Scientist: The target is a DUF1653 domain-containing protein from Gammaproteobacteria: MLKTGTYQHFKGNYYQVLHIGRHSETEEYMVVYHPADNKEDIWLRPLTMFDETIERDGKMLKRFSFVKP

The starting antibody Fv, numbered sequentially along its heavy (H:) and light (L:) chains, is: VH: EVQLVQSGAEVKKPGASVKVSCKASGYTFTSHSIHWVRQAPGQGLEWIGGIRPAFGVTKYRQKFQGRVTMTADTSTSTVYMELSSLRSEDTAVYYCARAAIIVRDYGVTMVLDVWGQGTLVTVSS VL: DVQVTQSPSSLSASVGDRVTITCRSSQSVLEIFGRYMLSWYLHKPGKAPQLLIYEASVRASGVPDRFSGSGSGTDFTLTISSLQPEDFATYYCMQDQNASLTFGQGTKVEIK

Here is the predicted structure of the unmutated complex.
């Protein structure tokens, strides 16, 4: 599940998810987002990596957790 | 209107290759991917793979990797699917289908909206 | 390896019957901005397949309102509220798992 809005990275920083697109060659989904404190710093990340569950210290964590719309 | 017209039926022996064509008309050929789906007798639909004609980029179901090659000729608006090392289990009707991205705010959803008439490929000893 | 299983594999029904077909995926179907990446297709012998439903619940253009779709997560349903003579066909769900497509094995609807 992916929503637009504010997300928190597991290291604590906040990001804003703006849109999703498809990679023009592979058609795979690409998440369009920026750091919460710099809206002009536009980043792209494959959906599979954005929505990834990671393991840290024996616990399963989301790489990005939805916070609010 | 949007149409996909496929080449005619083929009869092949085991070990041979087959190349099926799919000619598109009625839309901008390079704006949509084309996917291939087959149906063996008594079986369901099975996705084989797809191609982005504008870029020649392909994606194949793992089971066909190494035996299938998809190509596109933008000058004739035609996609080809070649399947090699044929076996009797490859006997099927082969369809090409156009993928469309549904746009309702963001272009998110991919569907197979227009299909070719199908091409029967028979592999028999 | 995503596996998609439909139930039943076949059914017999009469004109006017309510028909329900289920589609179950071994992995959660992608949900992006509230839209499920699951569609339904109808296939008659000797004809090309035809899109019926996309995003789990939205009817494609020209599809009669007796067709409806629902579901979430791994479990999805196609319902035909009152079966018509032209509805005898095989029905397939399909999911788009990030540009890799997977069909269910199909449900054949036959006249009783």
């Amino acid at each position: 599940m992916l929503k637009t809005g504010t997300y928190q990275h597991f290291k604590g920083n906040y990001y804003q998810v703006l849109h999703i697109g498809r990679h023009s060659e592979t058609e795979e989904y690409m998440v369009v987002y920026h750091p919460a404190d710099n809206k002009e710093d536009i980043w792209l990340r494959p959906l599979t990596m954005f929505d990834e569950t990671i393991e840290r210290d024996g616990k399963m964590l989301k790489r990005f957790s939805f916070v609010k719309p | 209107e949007v149409q996909l017209v496929q080449s005619g039926a083929e009869v092949k022996k085991p070990g041979a290759s087959v190349k099926v064509s799919c000619k598109a008309s009625g839309y901008t050929f390079t704006s949509h991917s084309i996917h291939w789906v087959r149906q063996a007798p008594g079986q369901g639909l099975e996705w084989i793979g797809g191609i982005r004609p504008a870029f020649g980029v392909t994606k194949y179901r793992q089971k066909f990797q190494g035996r299938v090659t998809m190509t596109a000729d933008t000058s004739t608006s035609t996609v080809y699917m070649e399947l090699s090392s044929l076996r009797s289990e490859d006997t099927a009707v082969y369809y090409c289908a156009r993928a469309a991205i549904i746009v309702r705010d963001y272009g998110v959803t991919m569907v197979l909206d227009v299909w070719g008439q199908g091409t029967l490929v028979t592999v028999s000893s | 390896d995503v596996q998609v299983t439909q139930s039943p594999s076949s059914l017999s029904a009469s004109v006017g019957d309510r028909v329900t077909i289920t589609c179950r995926s071994s992995q959660s179907v992608l949900e992006i901005f509230g839209r499920y990446m699951l569609s339904w297709y109808l296939h008659k012998p000797g004809k090309a397949p035809q899109l019926l439903i996309y995003e789990a619940s939205v009817r494609a253009s020209g599809v009669p309102d007796r067709f409806s779709g629902s579901g979430s997560g791994t479990d999805f349903t196609l319902t035909i509220s009152s079966l018509q003579p032209e509805d005898f066909a095989t029905y397939y769900c399909m999911q788009d798992q990030n540009a890799s497509l997977t069909f269910g094995q199909g449900t054949k609807v036959e006249i009783k």

Colleague: All structures and outcomes here are computed predictions, not measurements.

Scientist: The first mutant has F to L at position H:55, L to T at L:30 and N to Y at L:98. On the target, H:F55 touches S24 and E25, L:L30 touches Y29, and L:N98 meets E28 and hydrogen-bonds to Y29's backbone. Would these swaps disrupt binding?

Colleague: Yes, predicted binding is severely disrupted. No reliable bound structure emerges, and no single swap can be blamed.

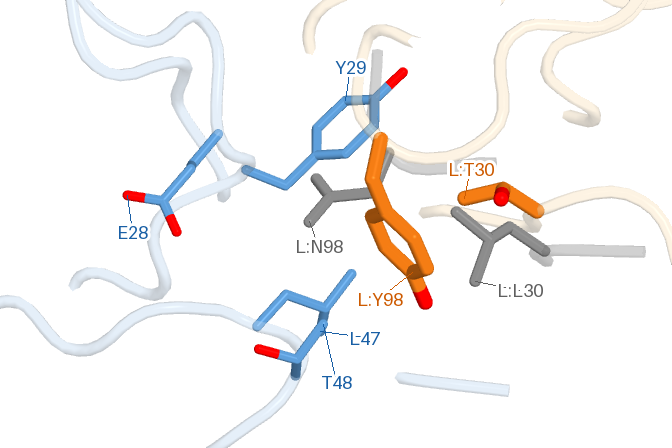
The swaps at L:98 and L:30 are shown with target E28, Y29, L47 and T48, with old side chains gray, new ones orange and target residues blue. The close-ups each come from a single predicted structure, whose polar contacts are dashed; the text counts only contacts that most of the models share.

Scientist: Take Y to L at position H:106, E to D at L:31 and I to V at L:32. The originals contact target H19, M1/L2 and I20/Y29/L47, respectively. Does the binder hold on any differently?

Colleague: Yes, it is predicted to lose much of its hold. The complex is too uncertain to show why.

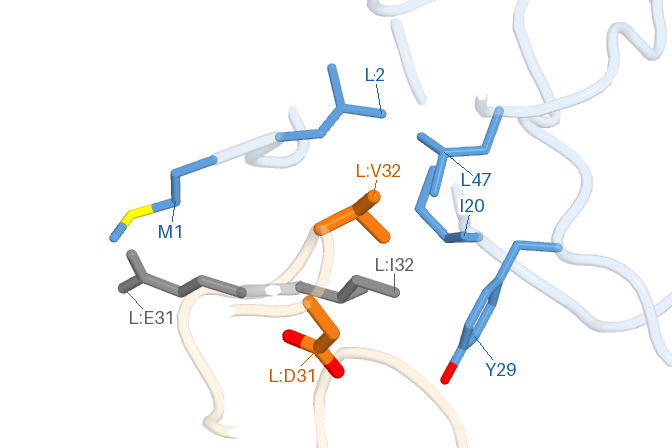
The swaps at L:32 and L:31 appear with target M1, L2, I20, Y29 and L47.

Scientist: H:R52 forms a salt bridge with target E27 and hydrogen-bonds to S24's backbone. Tell me whether R to S at position H:52 gains or loses affinity.

Colleague: It loses predicted affinity. The new contacts are uncertain, but short, neutral serine probably cannot replace arginine's reach and charge.

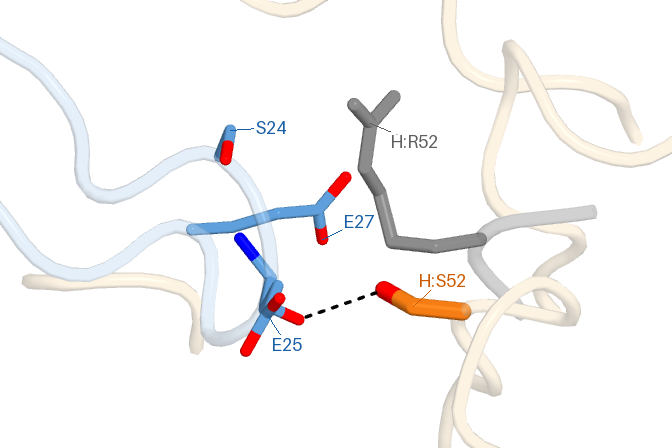
R to S at H:52 is shown with target S24, E25 and E27.

Scientist: Would V to R at position H:57, Y to L at H:106 and N to R at L:98 hurt the grip? The originals touch target E25, H19 and E28/Y29, respectively.

Colleague: Yes, modelled binding weakens greatly, leaving no dependable structure to explain the loss.

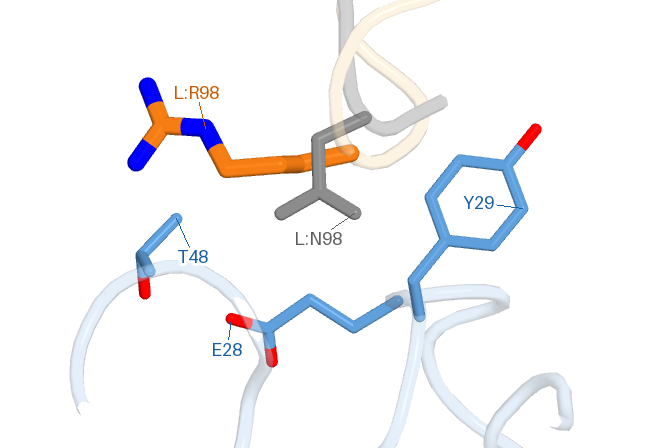
N to R at L:98 is shown with target E28, Y29 and T48.

Scientist: Next come V to I at position H:57, A to E at H:100 and D to E at L:96. H:V57 touches target E25, H:A100 has no stable contact, and L:D96 pairs with target R22. Would this disrupt binding?

Colleague: No, it enhances predicted binding and becomes the baseline. H:I57 still touches E25, and H:E100 finds no steady partner. L:E96 keeps the salt bridge while hydrogen-bonding to and resting against target Y29. Glutamate's extra reach may help, though its effect isn't isolated.

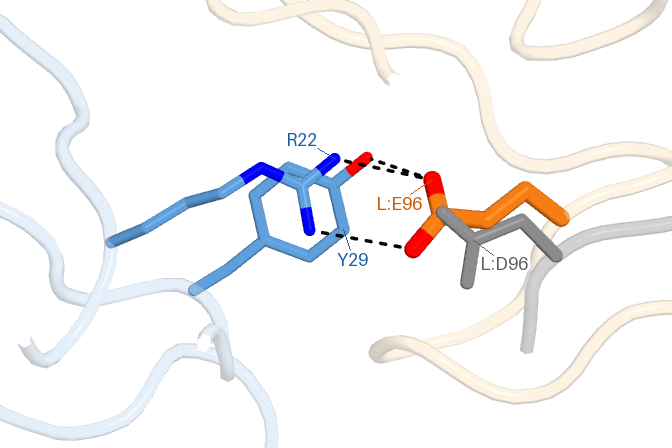
D to E at L:96 is shown with target R22 and Y29.

Scientist: H:I101 lies against target R22. With I to V at position H:101, does this baseline hold on any differently?

Colleague: Yes, its predicted hold drops sharply. The binder can't be placed reliably, but isoleucine's extra carbon may be needed against the nonpolar stem of R22.

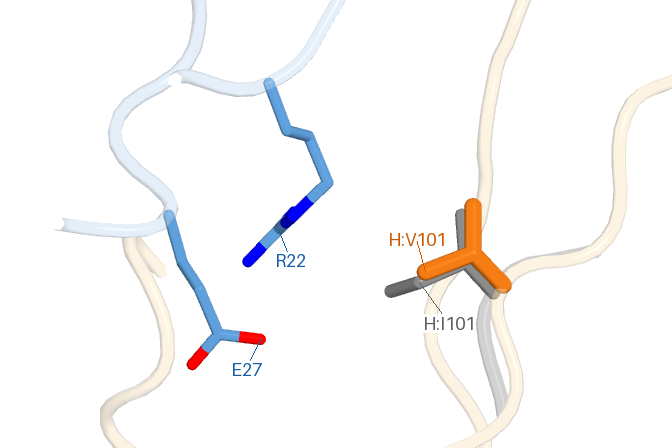
I to V at H:101 is shown with target R22 and E27.

Scientist: Consider Y to K at position H:106, M to L at H:110 and Q to D at L:97. H:Y106 touches target T4 and H19, H:M110 touches R22 and E27, and L:Q97 has no lasting contact. Does affinity rise or fall?

Colleague: Computed affinity rises, so all three enter the baseline. H:K106 keeps H19 and hydrogen-bonds to target L18's backbone, H:L110 keeps only R22, and L:D97 stays unengaged. The new bond might contribute, but so might the other swaps.

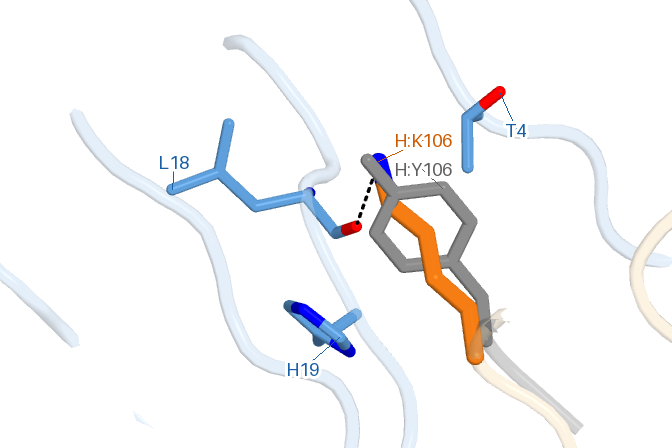
Y to K at H:106 is shown with target T4, L18 and H19.

Scientist: L:V58 makes no consistent target contact. Would V to T at position L:58 hurt the grip?

Colleague: No, binding is expected to hold steady, and the baseline stays. Threonine doesn't engage the target either, which probably explains it.

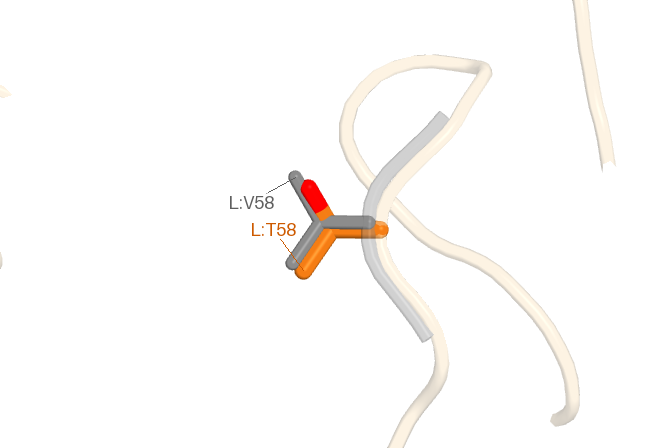
V to T at L:58 is shown with no target residue close enough to draw.

Scientist: Would F to N at position H:55, I to L at H:57 and F to L at L:33 disrupt binding? Both heavy-chain residues touch target E25. L:F33 nestles among target L2, K3, T4, V17, H19 and I20, with a backbone hydrogen bond to L2.

Colleague: Yes, predicted binding suffers badly. H:N55 hydrogen-bonds to E25 and H:L57 still touches it, but L:L33 retains only I20. Leucine probably cannot cover the patch as the broad aromatic ring does, though the other swaps may share the blame.

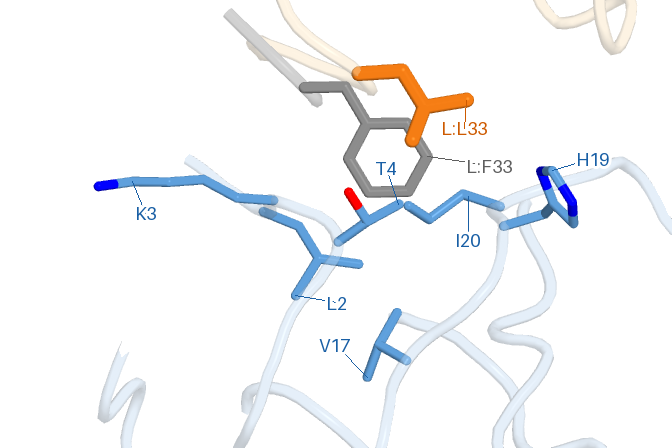
F to L at L:33 is shown with target L2, K3, T4, V17, H19 and I20.

Scientist: Now take R to T at position H:52, F to Y at H:55 and T to N at H:109. H:R52 bonds to target S24 and E27, H:F55 touches E25, and H:T109 grazes R22. Does the hold change?

Colleague: Yes, the modelled hold is far weaker, with no trustworthy bound arrangement. Losing arginine's salt bridge is a plausible contributor, as with serine earlier.

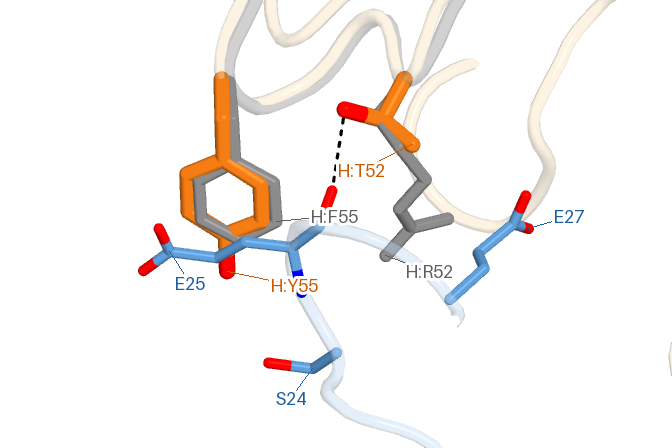
The swaps at H:52 and H:55 appear with target S24, E25 and E27.

Scientist: H:S31 has no regular target partner. Tell me whether S to D at position H:31 gains or loses affinity.

Colleague: Neither; predicted affinity is about the same, so the baseline keeps serine. Aspartate also finds no partner, presumably lying too far away to matter.

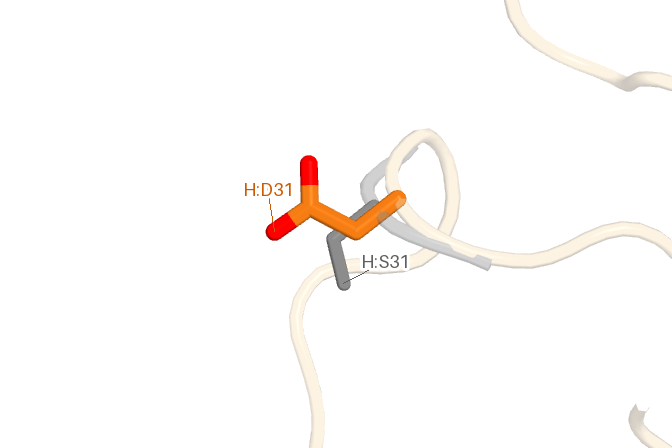
S to D at H:31 is shown with no target residue close enough to draw.

Scientist: Would reverting I to V at position H:57, L to M at H:110 and E to D at L:96 hurt the grip? These currently contact target E25, R22 and R22/Y29, respectively.

Colleague: Yes, predicted binding weakens greatly. H:V57 keeps E25, while H:M110 only brushes R22 and E27. L:D96 bonds to both partners but no longer rests against Y29. H:I101 and H:V108 also lose interactions with R22, suggesting a looser fit around that arginine.

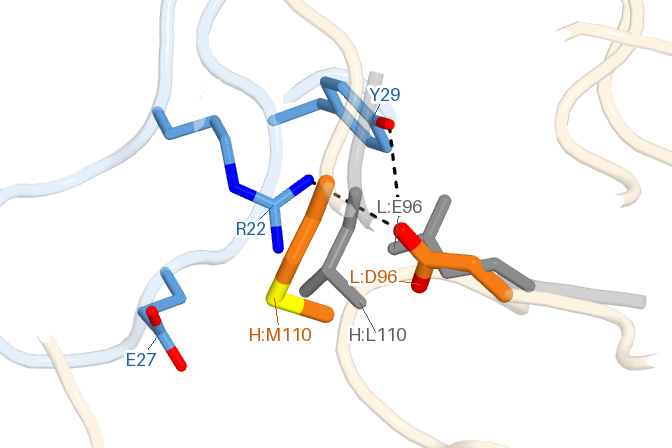
The swaps at L:96 and H:110 appear with target R22, E27 and Y29.

Scientist: H:G107 has no stable target contact. Would G to N at position H:107 disrupt binding?

Colleague: No, it enhances predicted binding and joins the baseline. Asparagine only skims target I20, and H:K106 loses its packing against H19, so the contacts don't explain the gain. Replacing flexible glycine might steady the loop.

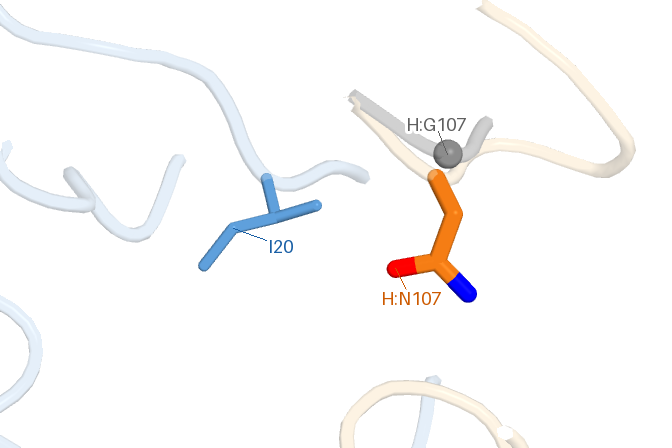
G to N at H:107 is shown with target I20.

Scientist: Consider R to K at position H:52, V to E at H:108 and E to L at L:31. H:R52 contacts target S24, E25 and E27, and L:E31 contacts M1 and L2. H:V108 sits against I20, G21, R22 and Y29, its backbone bonding to R22. Does the binder hold on differently?

Colleague: Yes, it loses much of its predicted hold. No credible complex emerges. A charge in valine's snug site could be costly, but the swaps can't be separated.

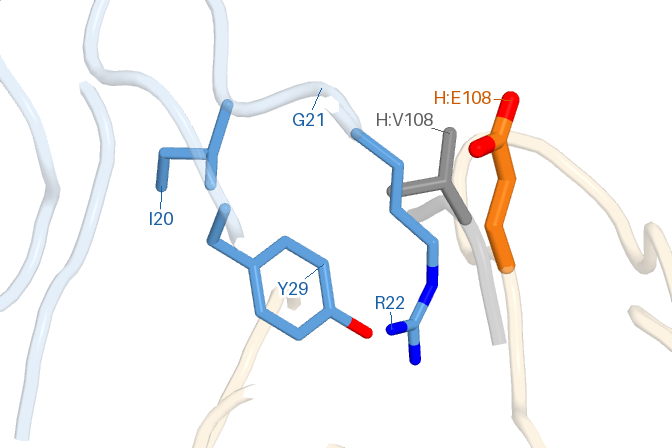
V to E at H:108 is shown with target I20, G21, R22 and Y29.

Scientist: H:K106 now only brushes target T4, L18, H19 and I20. Does K to G at position H:106 gain or lose affinity?

Colleague: Neither; computed affinity is essentially unchanged, and lysine stays. Glycine just grazes I20, suggesting that lysine's side chain contributes little in this baseline.

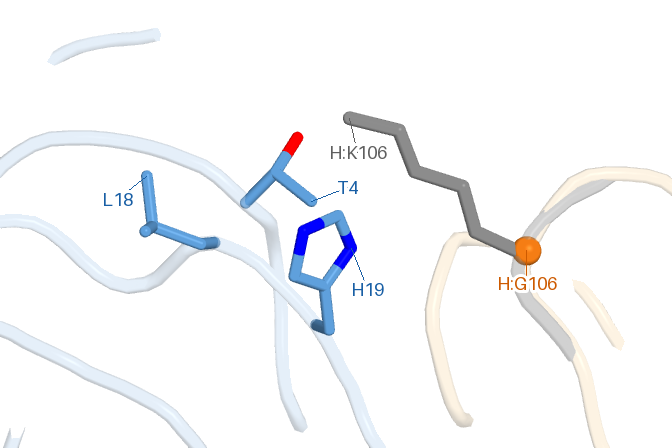
K to G at H:106 is shown with target T4, L18 and H19.

Scientist: Would K to H at position H:59, I to H at H:101 and L to W at H:110 hurt the grip? H:K59 forms a salt bridge with target E28, H:I101 leans on R22, and H:L110 now lightly touches R22 and E27.

Colleague: Yes, modelled binding is much weaker. Neither histidine keeps a steady contact. H:W110 presses against R22 and E27, but H:V108 loses I20, G21 and its bond to R22. Tryptophan's bulk may displace the loop, compounding the other losses.

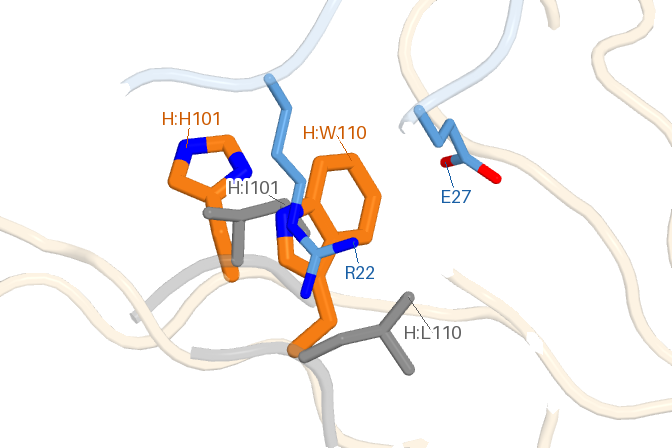
The swaps at H:110 and H:101 appear with target R22 and E27.

Scientist: Take I to V at position H:57, E to D at L:96 and A to P at L:99. The baseline residues touch target E25, R22/Y29 and E27, respectively. Would this mutant disrupt binding?

Colleague: Yes, the predicted disruption is large. H:V57 keeps E25, L:D96 again keeps its bonds without packing against Y29, and L:P99 loses E27. H:K59 switches from E28 to E27, and H:I101 leaves R22. The shorter acid may loosen this region, but it never changes without H:57.

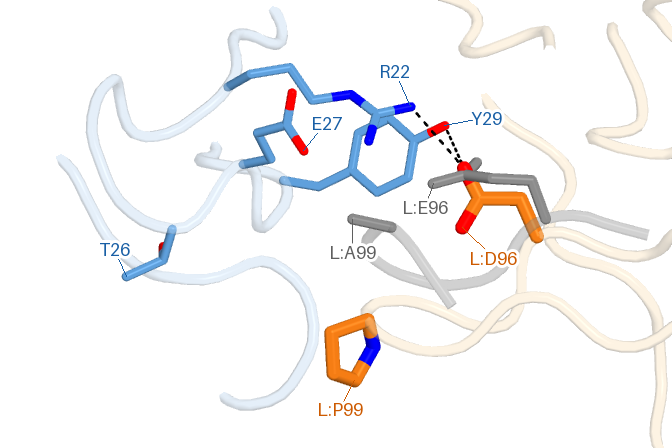
The swaps at L:96 and L:99 appear with target R22, T26, E27 and Y29.

Scientist: L:E31 touches target M1 and shares a backbone hydrogen bond with L2. With E to A at position L:31, is the hold any different?

Colleague: Yes, it loses hold in the prediction. Alanine keeps both contacts, but L:I32 loses target L47 and L:M37 loses Y29. Glutamate may therefore help position the surrounding loop.

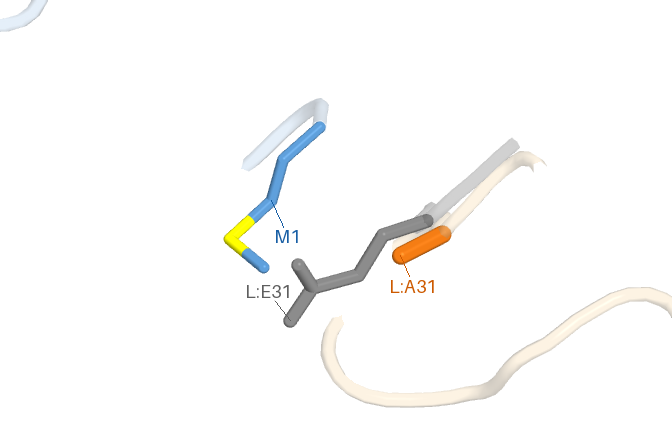
E to A at L:31 is shown with target M1.

Scientist: Which design comes out best overall?

Colleague: The baseline carrying H:I57, H:E100, H:K106, H:N107, H:L110, L:E96 and L:D97. It is predicted to bind far better than the start, with moderate confidence in its interface: VH: EVQLVQSGAEVKKPGASVKVSCKASGYTFTSHSIHWVRQAPGQGLEWIGGIRPAFGITKYRQKFQGRVTMTADTSTSTVYMELSSLRSEDTAVYYCARAEIIVRDKNVTLVLDVWGQGTLVTVSS VL: DVQVTQSPSSLSASVGDRVTITCRSSQSVLEIFGRYMLSWYLHKPGKAPQLLIYEASVRASGVPDRFSGSGSGTDFTLTISSLQPEDFATYYCMQEDNASLTFGQGTKVEIK

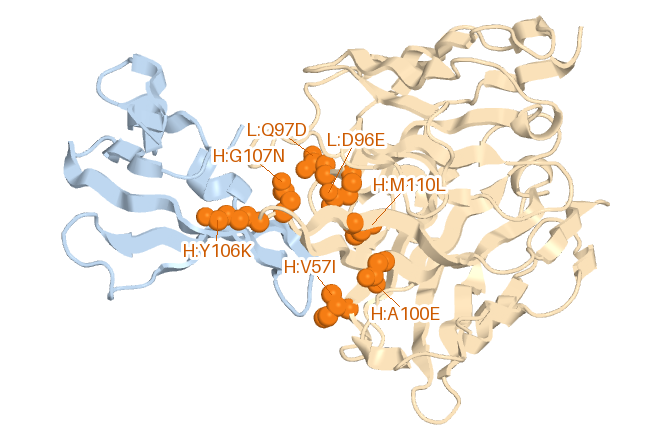
The whole final complex shows the target in pale blue and the binder in pale orange, with side chains that differ from the start as orange spheres.

Scientist: What does this target want from a binder?

Colleague: The predictions favor positive charges facing its acidic residues, with H:R52 at target E27 and H:K59 at E28. Around target R22, they favor the long acid L:E96 and the aliphatic H:I101, H:V108 and H:L110. The first light-chain binding loop supplies hydrophobic cover: L:L30 and L:I32 against target Y29 and L47, and aromatic L:F33 across the patch around L2 and I20.

Single swaps support arginine at H:52, isoleucine at H:101, asparagine at H:107 and glutamate at L:31, while the other preferences rest on contacts and combined swaps. H:31, L:58 and H:106 tolerate the single swaps tried. The predictions argue against removing the salt bridges, trimming closely packed side chains, or adding bulk at H:110 or charge at H:108.